Side-chain substitutions in a minibinder against a Tsukamurella flavoprotein

The target is a flavoprotein from Tsukamurella, or possibly one domain of it, with the sequence: MSRPTLYLIGCASPPVLQMHEWVDRAQEAGWAACVILSEAAATWLTSDQLRHLEESTGHPVRSGPRSPFEPDPLPPAHAAVGVPVTFATLNKIATGVTDTIPVGKVCELAGSGLPVALVPRFHEANMTHPQLPLSMTALSTMGIRVAPTGDADDETFDREFDKALAWLRESL

The starting design is a 72-residue minibinder with the sequence: SRRRRRKIAIAKRFARRFRENGVFADVSDELWDRIERALEDGDKDELEDLIDAARDNPPLHWLLELLARYLD

This is the structural model for those sequences.
Amino acid sequence: MSRPTLYLIGCASPPVLQMHEWVDRAQEAGWAACVILSEAAATWLTSDQLRHLEESTGHPVRSGPRSPFEPDPLPPAHAAVGVPVTFATLNKIATGVTDTIPVGKVCELAGSGLPVALVPRFHEANMTHPQLPLSMTALSTMGIRVAPTGDADDETFDREFDKALAWLRESL
Amino acid sequence: SRRRRRKIAIAKRFARRFRENGVFADVSDELWDRIERALEDGDKDELEDLIDAARDNPPLHWLLELLARYLD
Repeated sequence: MSRPTLYLIGCASPPVLQMHEWVDRAQEAGWAACVILSEAAATWLTSDQLRHLEESTGHPVRSGPRSPFEPDPLPPAHAAVGVPVTFATLNKIATGVTDTIPVGKVCELAGSGLPVALVPRFHEANMTHPQLPLSMTALSTMGIRVAPTGDADDETFDREFDKALAWLRESL
Repeated sequence: SRRRRRKIAIAKRFARRFRENGVFADVSDELWDRIERALEDGDKDELEDLIDAARDNPPLHWLLELLARYLD
């Protein structure tokens, strides 16, 4: 069996600047990686960084809406990881507001019964937002794993990404 | 310390947002009282026991793992 395809979906939070690291770890773990970025996250990476991701994965980086008349340039995924997801993206996934490529792909894959994990990074002030309990319950119902990262430091974020990769492999 | 007390207050408010949400109505008041006491006291061993007890309730398990780390 060829390597399963993993979508790495990156949103506009600082860990997205290390997407090359997340790709490397996924490929070392036996995945064929494809990168999807929110439009905002894509503006944070240089042209050289985007080209490097494309060279490393062998696939174009998806970051904007696709014409309905063009085929999806990425192969079908077997799993997805959101690394990182913002508070906004987390809640949009949970509420079905699929107005961006990252949210749409996560909802589509989870709805198809494929394993999805999210590694969020969000400000401490959002921990008490009344939407968060509703979102966590909805994400659980969708079968989505959410790492307990919140506003965690980089070391904890890195460990939680590795745990998410392991969980995705076990879930295939 | 003032920072420690602030973090405990945030953690307790975070837990109360979950407790007050009707989707958690099946979680007993006794369990919530244990959670809030463990957060107030910084009782790491009790938080670990609570995490284990919540393993079949993924949103509660997520909350407890996050709060244990947040207060560590």

All structures and changes in binding described here come from prediction, not experiment.

The first mutant, F14R in helix 1 of the binder, is a poorer predicted binder than the starting design. The phenylalanine lies against target M127 and L132. The arginine keeps M127, leaves L132 and forms a salt bridge with target D151, and the binder shifts on the target. Binder F18 and N21 find new contacts around target T128, but binder R6 loses its salt bridge to target E124 and binder R17 its hydrogen bond to the T128 backbone. The new charge pair apparently does not repay the rearrangement, and the substitution is dropped.

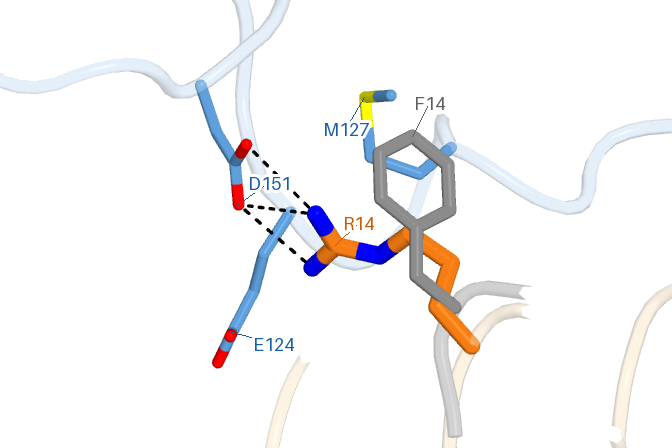
F14R near target E124, M127 and D151, with the old binder laid onto the new pose, the old side chain in gray, the new one in orange and target residues in blue. These views use one predicted model apiece and draw its polar contacts as dashes; the text follows the consensus of the predictions, so the two can differ.

R6M, also in helix 1, gives a poorer predicted binder than the starting design. Methionine is long but uncharged, so it cannot replace the arginine's salt bridge to target E124, and it finds no lasting contact of its own. Binder N21 also loses touch with target L134. The charge pair seems to be worth having, and R6 stays.

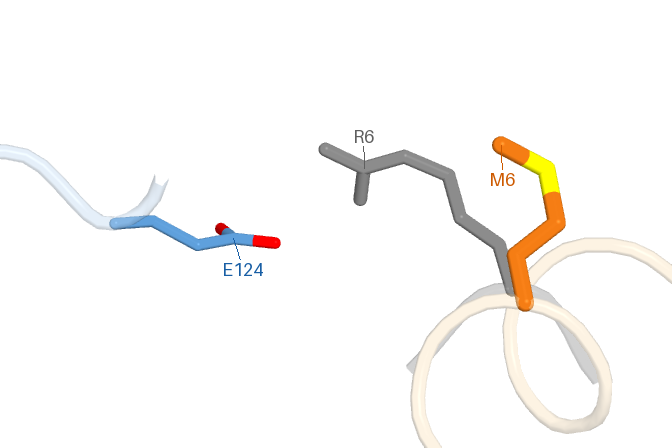
R6M beside target E124.

With F14I, the starting design becomes a far better predicted binder. Of the phenylalanine's two partners, target M127 and L132, the isoleucine keeps only M127. The gains appear elsewhere in the binder: F18 takes over L132, L66 reaches M127, and Y70 meets target D151. A smaller side chain that is still hydrophobic, unlike the arginine tried here, may let its neighbours settle more closely onto the target. This mutant becomes the best design so far.

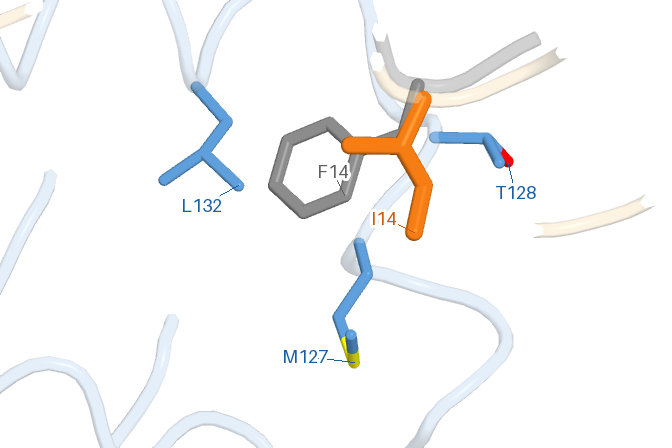
F14I with target M127, T128 and L132.

Adding F18I in helix 1 and V23L in the following loop produces a far poorer predicted binder, and neither is kept. The ring of F18 rests on a hydrophobic patch formed by target L132, P133 and M136, whereas the isoleucine only grazes target M127 and T128. Binder residue 23 moves from target T137 to T128 and P130, and binder Y70 loses its hydrogen bond to target E124. Vacating the patch is a plausible cause, although the two substitutions cannot be judged separately.

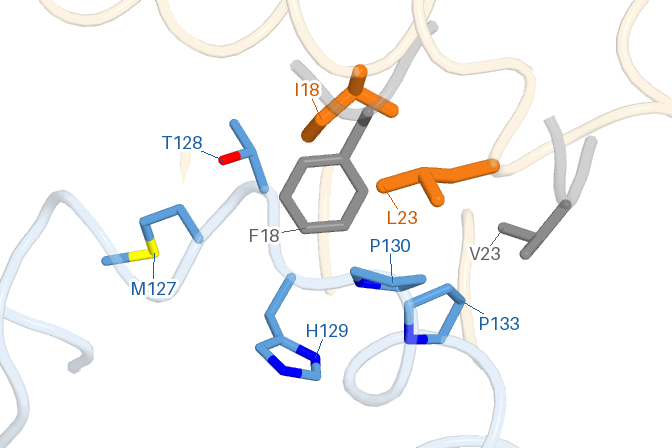
F18I and V23L near target M127, T128, P130 and P133, with the old binder laid onto the new pose.

The mutant combining N21S in helix 1 with L66V in helix 4 is predicted to bind about as well as the best design so far. Both shorter side chains keep their partners, target P133 for the serine and target M127 and P148 for the valine. Binder V23 gains a contact with P133, while binder W62 loses a hydrogen bond to the backbone of target V146 and binder Y70 draws away from target M127 and D151. These changes seem to be minor or to offset one another, and the pair is not carried forward.

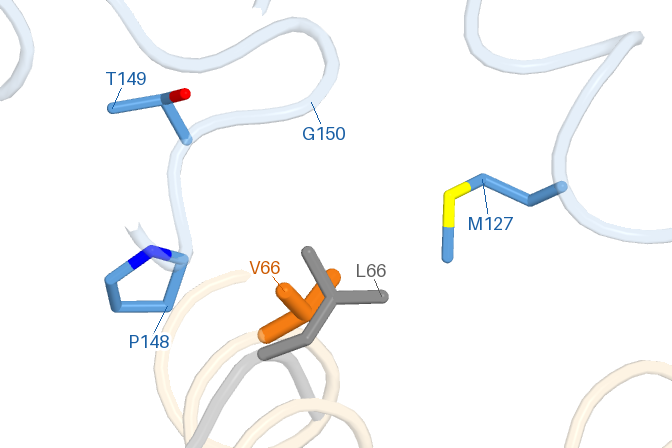
L66V with target M127, P148, T149 and G150.

R17V, in helix 1, leaves predicted binding essentially unchanged. The arginine lies against target T128 and donates a hydrogen bond to its backbone. A valine side chain cannot make that bond, but it touches target P130 and P133 as well as T128. Nonpolar contact with the proline rings may compensate for the lost polar interaction. The best design so far retains R17.

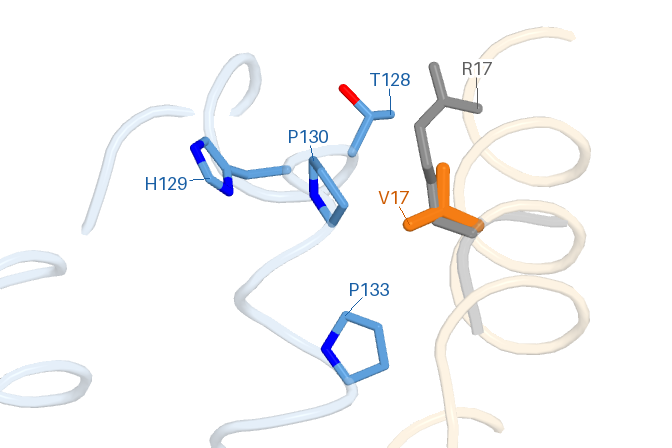
R17V with target T128, H129, P130 and P133.

I10N, in the same helix, makes a poorer predicted binder and is set aside. The isoleucine only brushes target E124 and T128, while the asparagine forms a hydrogen bond to E124. However, binder R17 loses its bond to the T128 backbone, and binder V23 and P59 both part from target T137. One local hydrogen bond, formed in competition with water, probably does not make up for a looser fit farther along the interface.

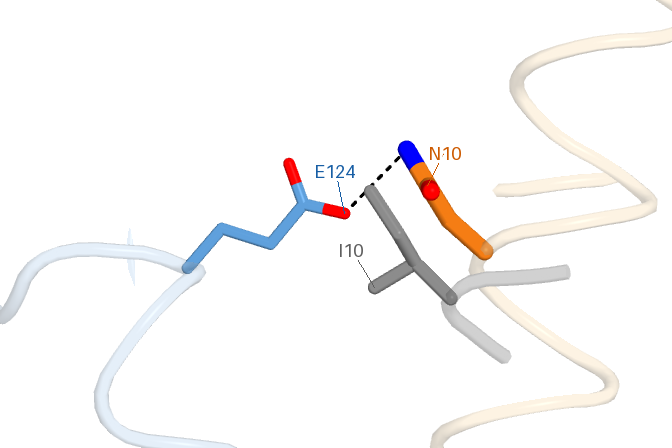
I10N beside target E124.

The mutant carrying F18L and N21I, both in helix 1, is a far poorer predicted binder than the best design so far. The leucine touches target T128 instead of the L132, P133 and M136 patch, and binder residue 21 exchanges P133 for glancing contact with target T128 and P130. Binder R13 gains a salt bridge to target E124, but binder R17 again loses its bond to the target backbone. Although F18L is not tested alone, the result suggests that hydrophobicity without the ring's size and shape is insufficient here. Both substitutions are discarded.

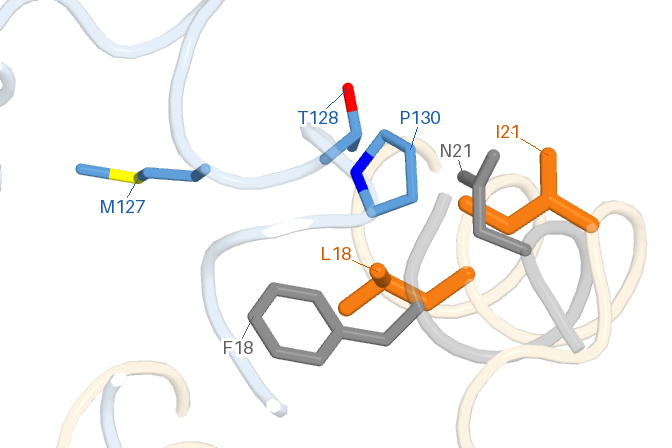
F18L and N21I near target M127, T128 and P130, with the old binder laid onto the new pose.

Pairing F18V in helix 1 with L66F in helix 4 yields a far poorer predicted binder, so the best design so far stands. Valine retains only target P133 from the patch. The new phenylalanine leaves target M127 and spreads over M136, V146, A147 and P148. The binder sits differently, with its I14 pulled off M127 and its R17 off target T128. Either substitution could drive this movement, but an aromatic ring at position 66 evidently does not stand in for the one removed at 18.

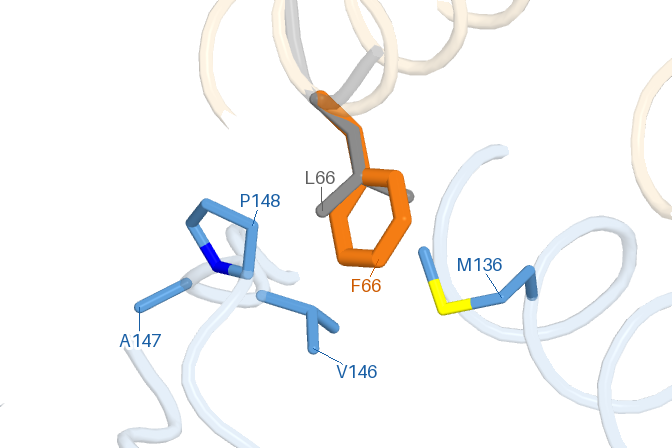
L66F near target M136, V146, A147 and P148, with the old binder laid onto the new pose.

P59V and R69I, both in helix 4, together give a better predicted binder. The proline touches target M136, T137 and S140, and the valine only M136. The arginine bonds to the backbone of target P148 and T149, pairs with D151 and lies against A152 and T156, whereas the isoleucine simply rests on P148 and T156. Contacts are lost, so they do not readily explain the gain. Replacing proline may steady the helix, or isoleucine may cost less to bury than arginine, but neither substitution can be credited alone. Both join F14I in the best design so far.

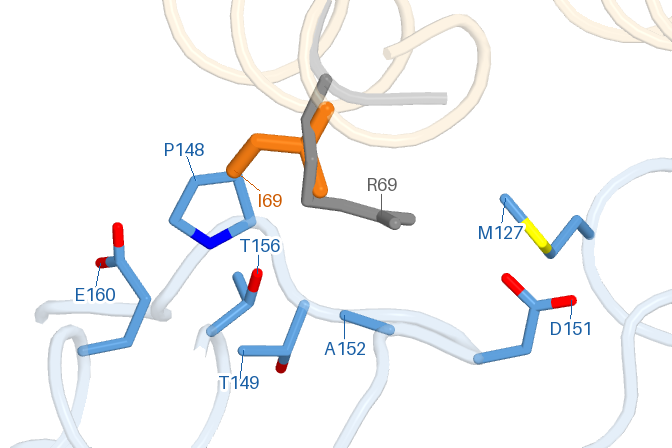
R69I with target P148, T149, D151, A152 and T156 among the surrounding residues.

Against this new background, the helix 4 mutant with L66V and Y70H is a poorer predicted binder and is not retained. Valine preserves the leucine's contacts with target M127 and P148. The tyrosine hydrogen-bonds to target E124 and lies against E124, M127 and D151, but the histidine makes only a hydrogen bond to D151. Binder I10 also loses E124, and binder F18 loses target M136. Since L66V is tolerated alongside N21S, suspicion falls on Y70H, though the backgrounds differ.

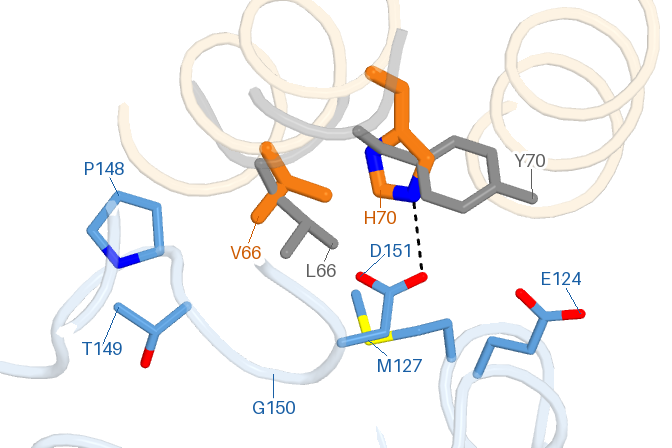
L66V and Y70H with target E124, M127, P148 and D151.

D26G, in a binder loop, makes neither a better nor a poorer predicted binder. Neither aspartate nor glycine holds a persistent contact with the target, which fits the lack of effect. D26 remains in place.

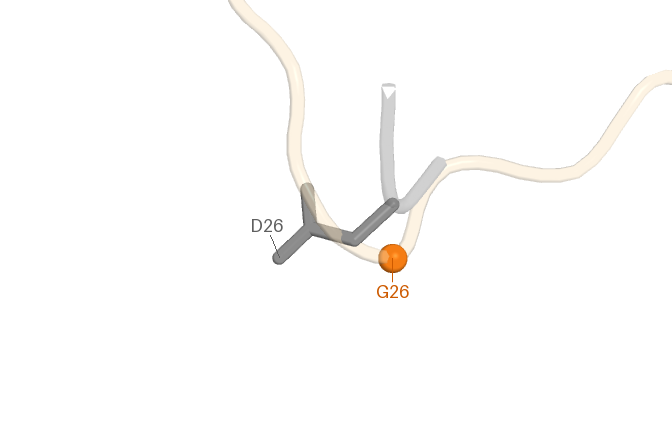
D26G, with no target residue near enough to be drawn.

A poorer predicted binder results from R6K in helix 1 combined with P58A in helix 4. Binder residue 58 only skims target S140 in either form. The lysine keeps the positive charge but not the salt bridge to target E124, and binder R17 and Y70 lose contact with target P130 and D151, respectively. Taken with R6M, this suggests that arginine's reach and forked end matter, although P58A may contribute. The pair is dropped.

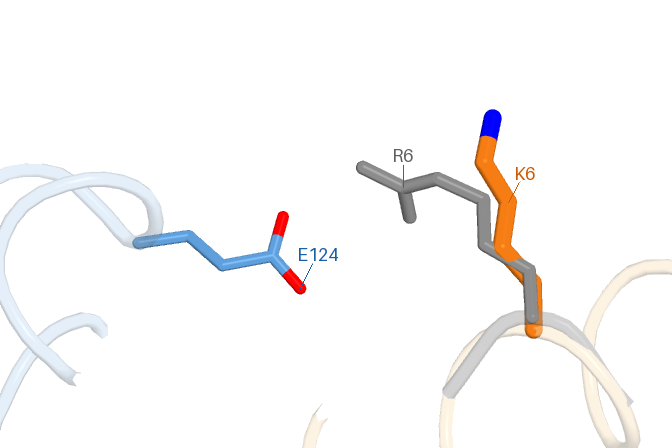
R6K beside target E124.

The helix 1 mutant R4E is on a par with the best design so far as a predicted binder. Neither side chain engages the target consistently, which probably explains why a charge reversal is tolerated only two residues from binder R6. It is not adopted.

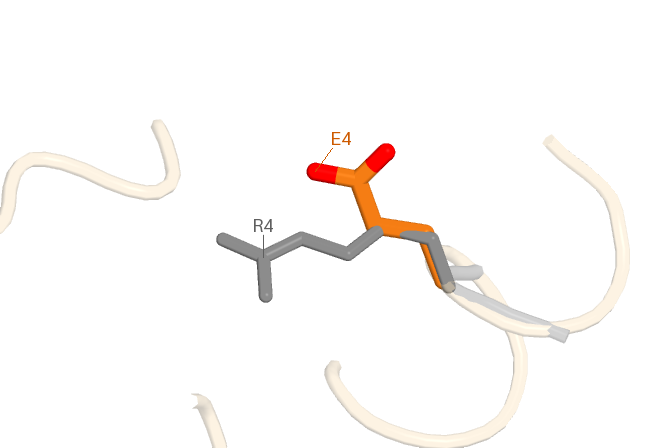
R4E, with no target residue near enough to be drawn.

N21W in helix 1 and L66Y in helix 4 make the design a poorer predicted binder. Both larger residues add contacts: tryptophan covers target P130 as well as P133, and tyrosine keeps target M127 and P148 while touching T149 and hydrogen-bonding to D151. Binder V59 and W62 gain contacts too. Yet binder R6 loses its salt bridge to target E124, binder F18 leaves target M136, and binder Y70 leaves M127. The added bulk may displace more valuable interactions than it creates, and neither substitution is kept.

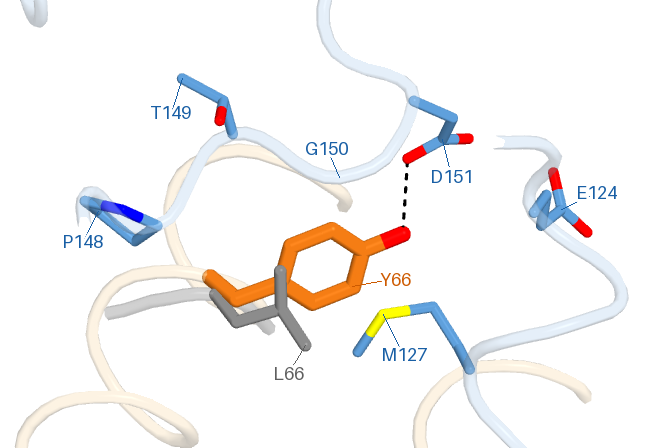
L66Y with target E124, M127, P148, T149 and D151.

With L66Q and Y70K in helix 4, the mutant is a far poorer predicted binder than the best design so far. Glutamine keeps the leucine's partners and adds hydrogen bonds to target D151 and the T149 backbone. Lysine forms salt bridges with target E124 and D151, but the tyrosine's packing on those residues and on target M127 disappears, and binder W62 loses target L132. Polar groups must shed water to bind, and that cost, together with the missing ring, may outweigh the new bonds. The share due to each substitution is unknown.

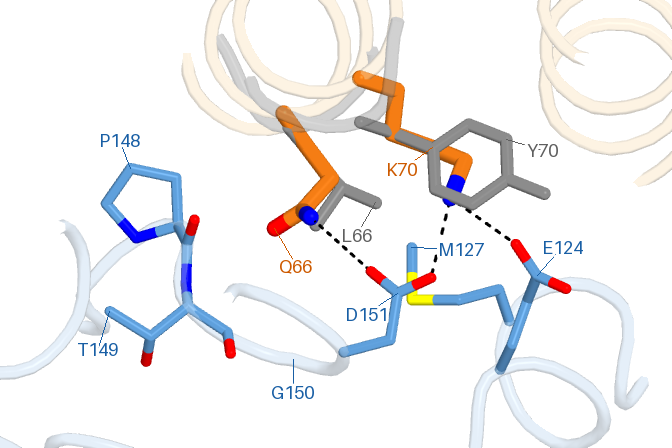
L66Q and Y70K with target E124, M127, P148, T149 and D151.

The best design overall carries F14I, P59V and R69I. It is a far better predicted binder than the starting design, and its interface is modelled with confidence. Its sequence is: SRRRRRKIAIAKRIARRFRENGVFADVSDELWDRIERALEDGDKDELEDLIDAARDNPVLHWLLELLAIYLD

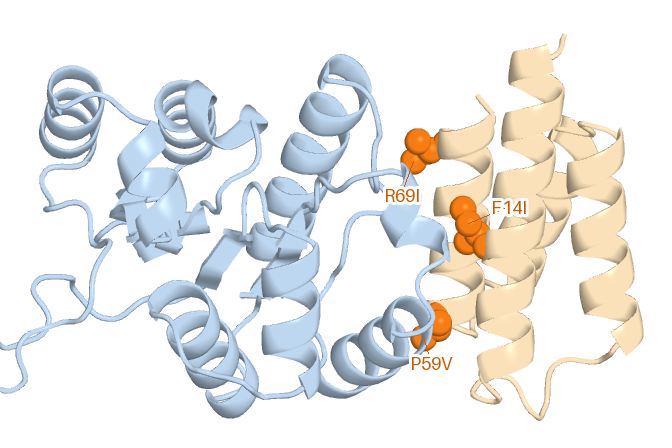
The final complex, with the target in pale blue, the binder in pale orange and the side chains of F14I, P59V and R69I as orange spheres.

The predictions favor a largely hydrophobic interface carried by binder helices 1 and 4. In helix 1, they favor a compact isoleucine at 14 against target M127 and a phenylalanine at 18 over target L132, P133 and M136. Every mutant replacing that ring fares far worse, although each carries a second substitution. In helix 4, they favor a modest aliphatic residue at 66 against target M127 and P148, and valine at 59 with isoleucine at 69 as a pair. Binder W62 spans target L132, M136, V146 and P148 and bonds to the target backbone, so it looks central, but it is never varied. Around target E124, the preferred binder residues are arginine at 6 for its salt bridge and, less certainly, tyrosine at 70 for its combination of hydrogen bonding and packing.

Binder positions 4, 17 and 26 tolerate the substitutions tried. The predictions argue against smaller aliphatic residues at 18, arginine at 14 and asparagine at 10, and, on the evidence of paired substitutions, against aromatic or polar residues at 66. They also discourage giving up existing contacts to reach target D151, since every substitution that introduces a hydrogen bond or salt bridge to it belongs to a poorer predicted binder.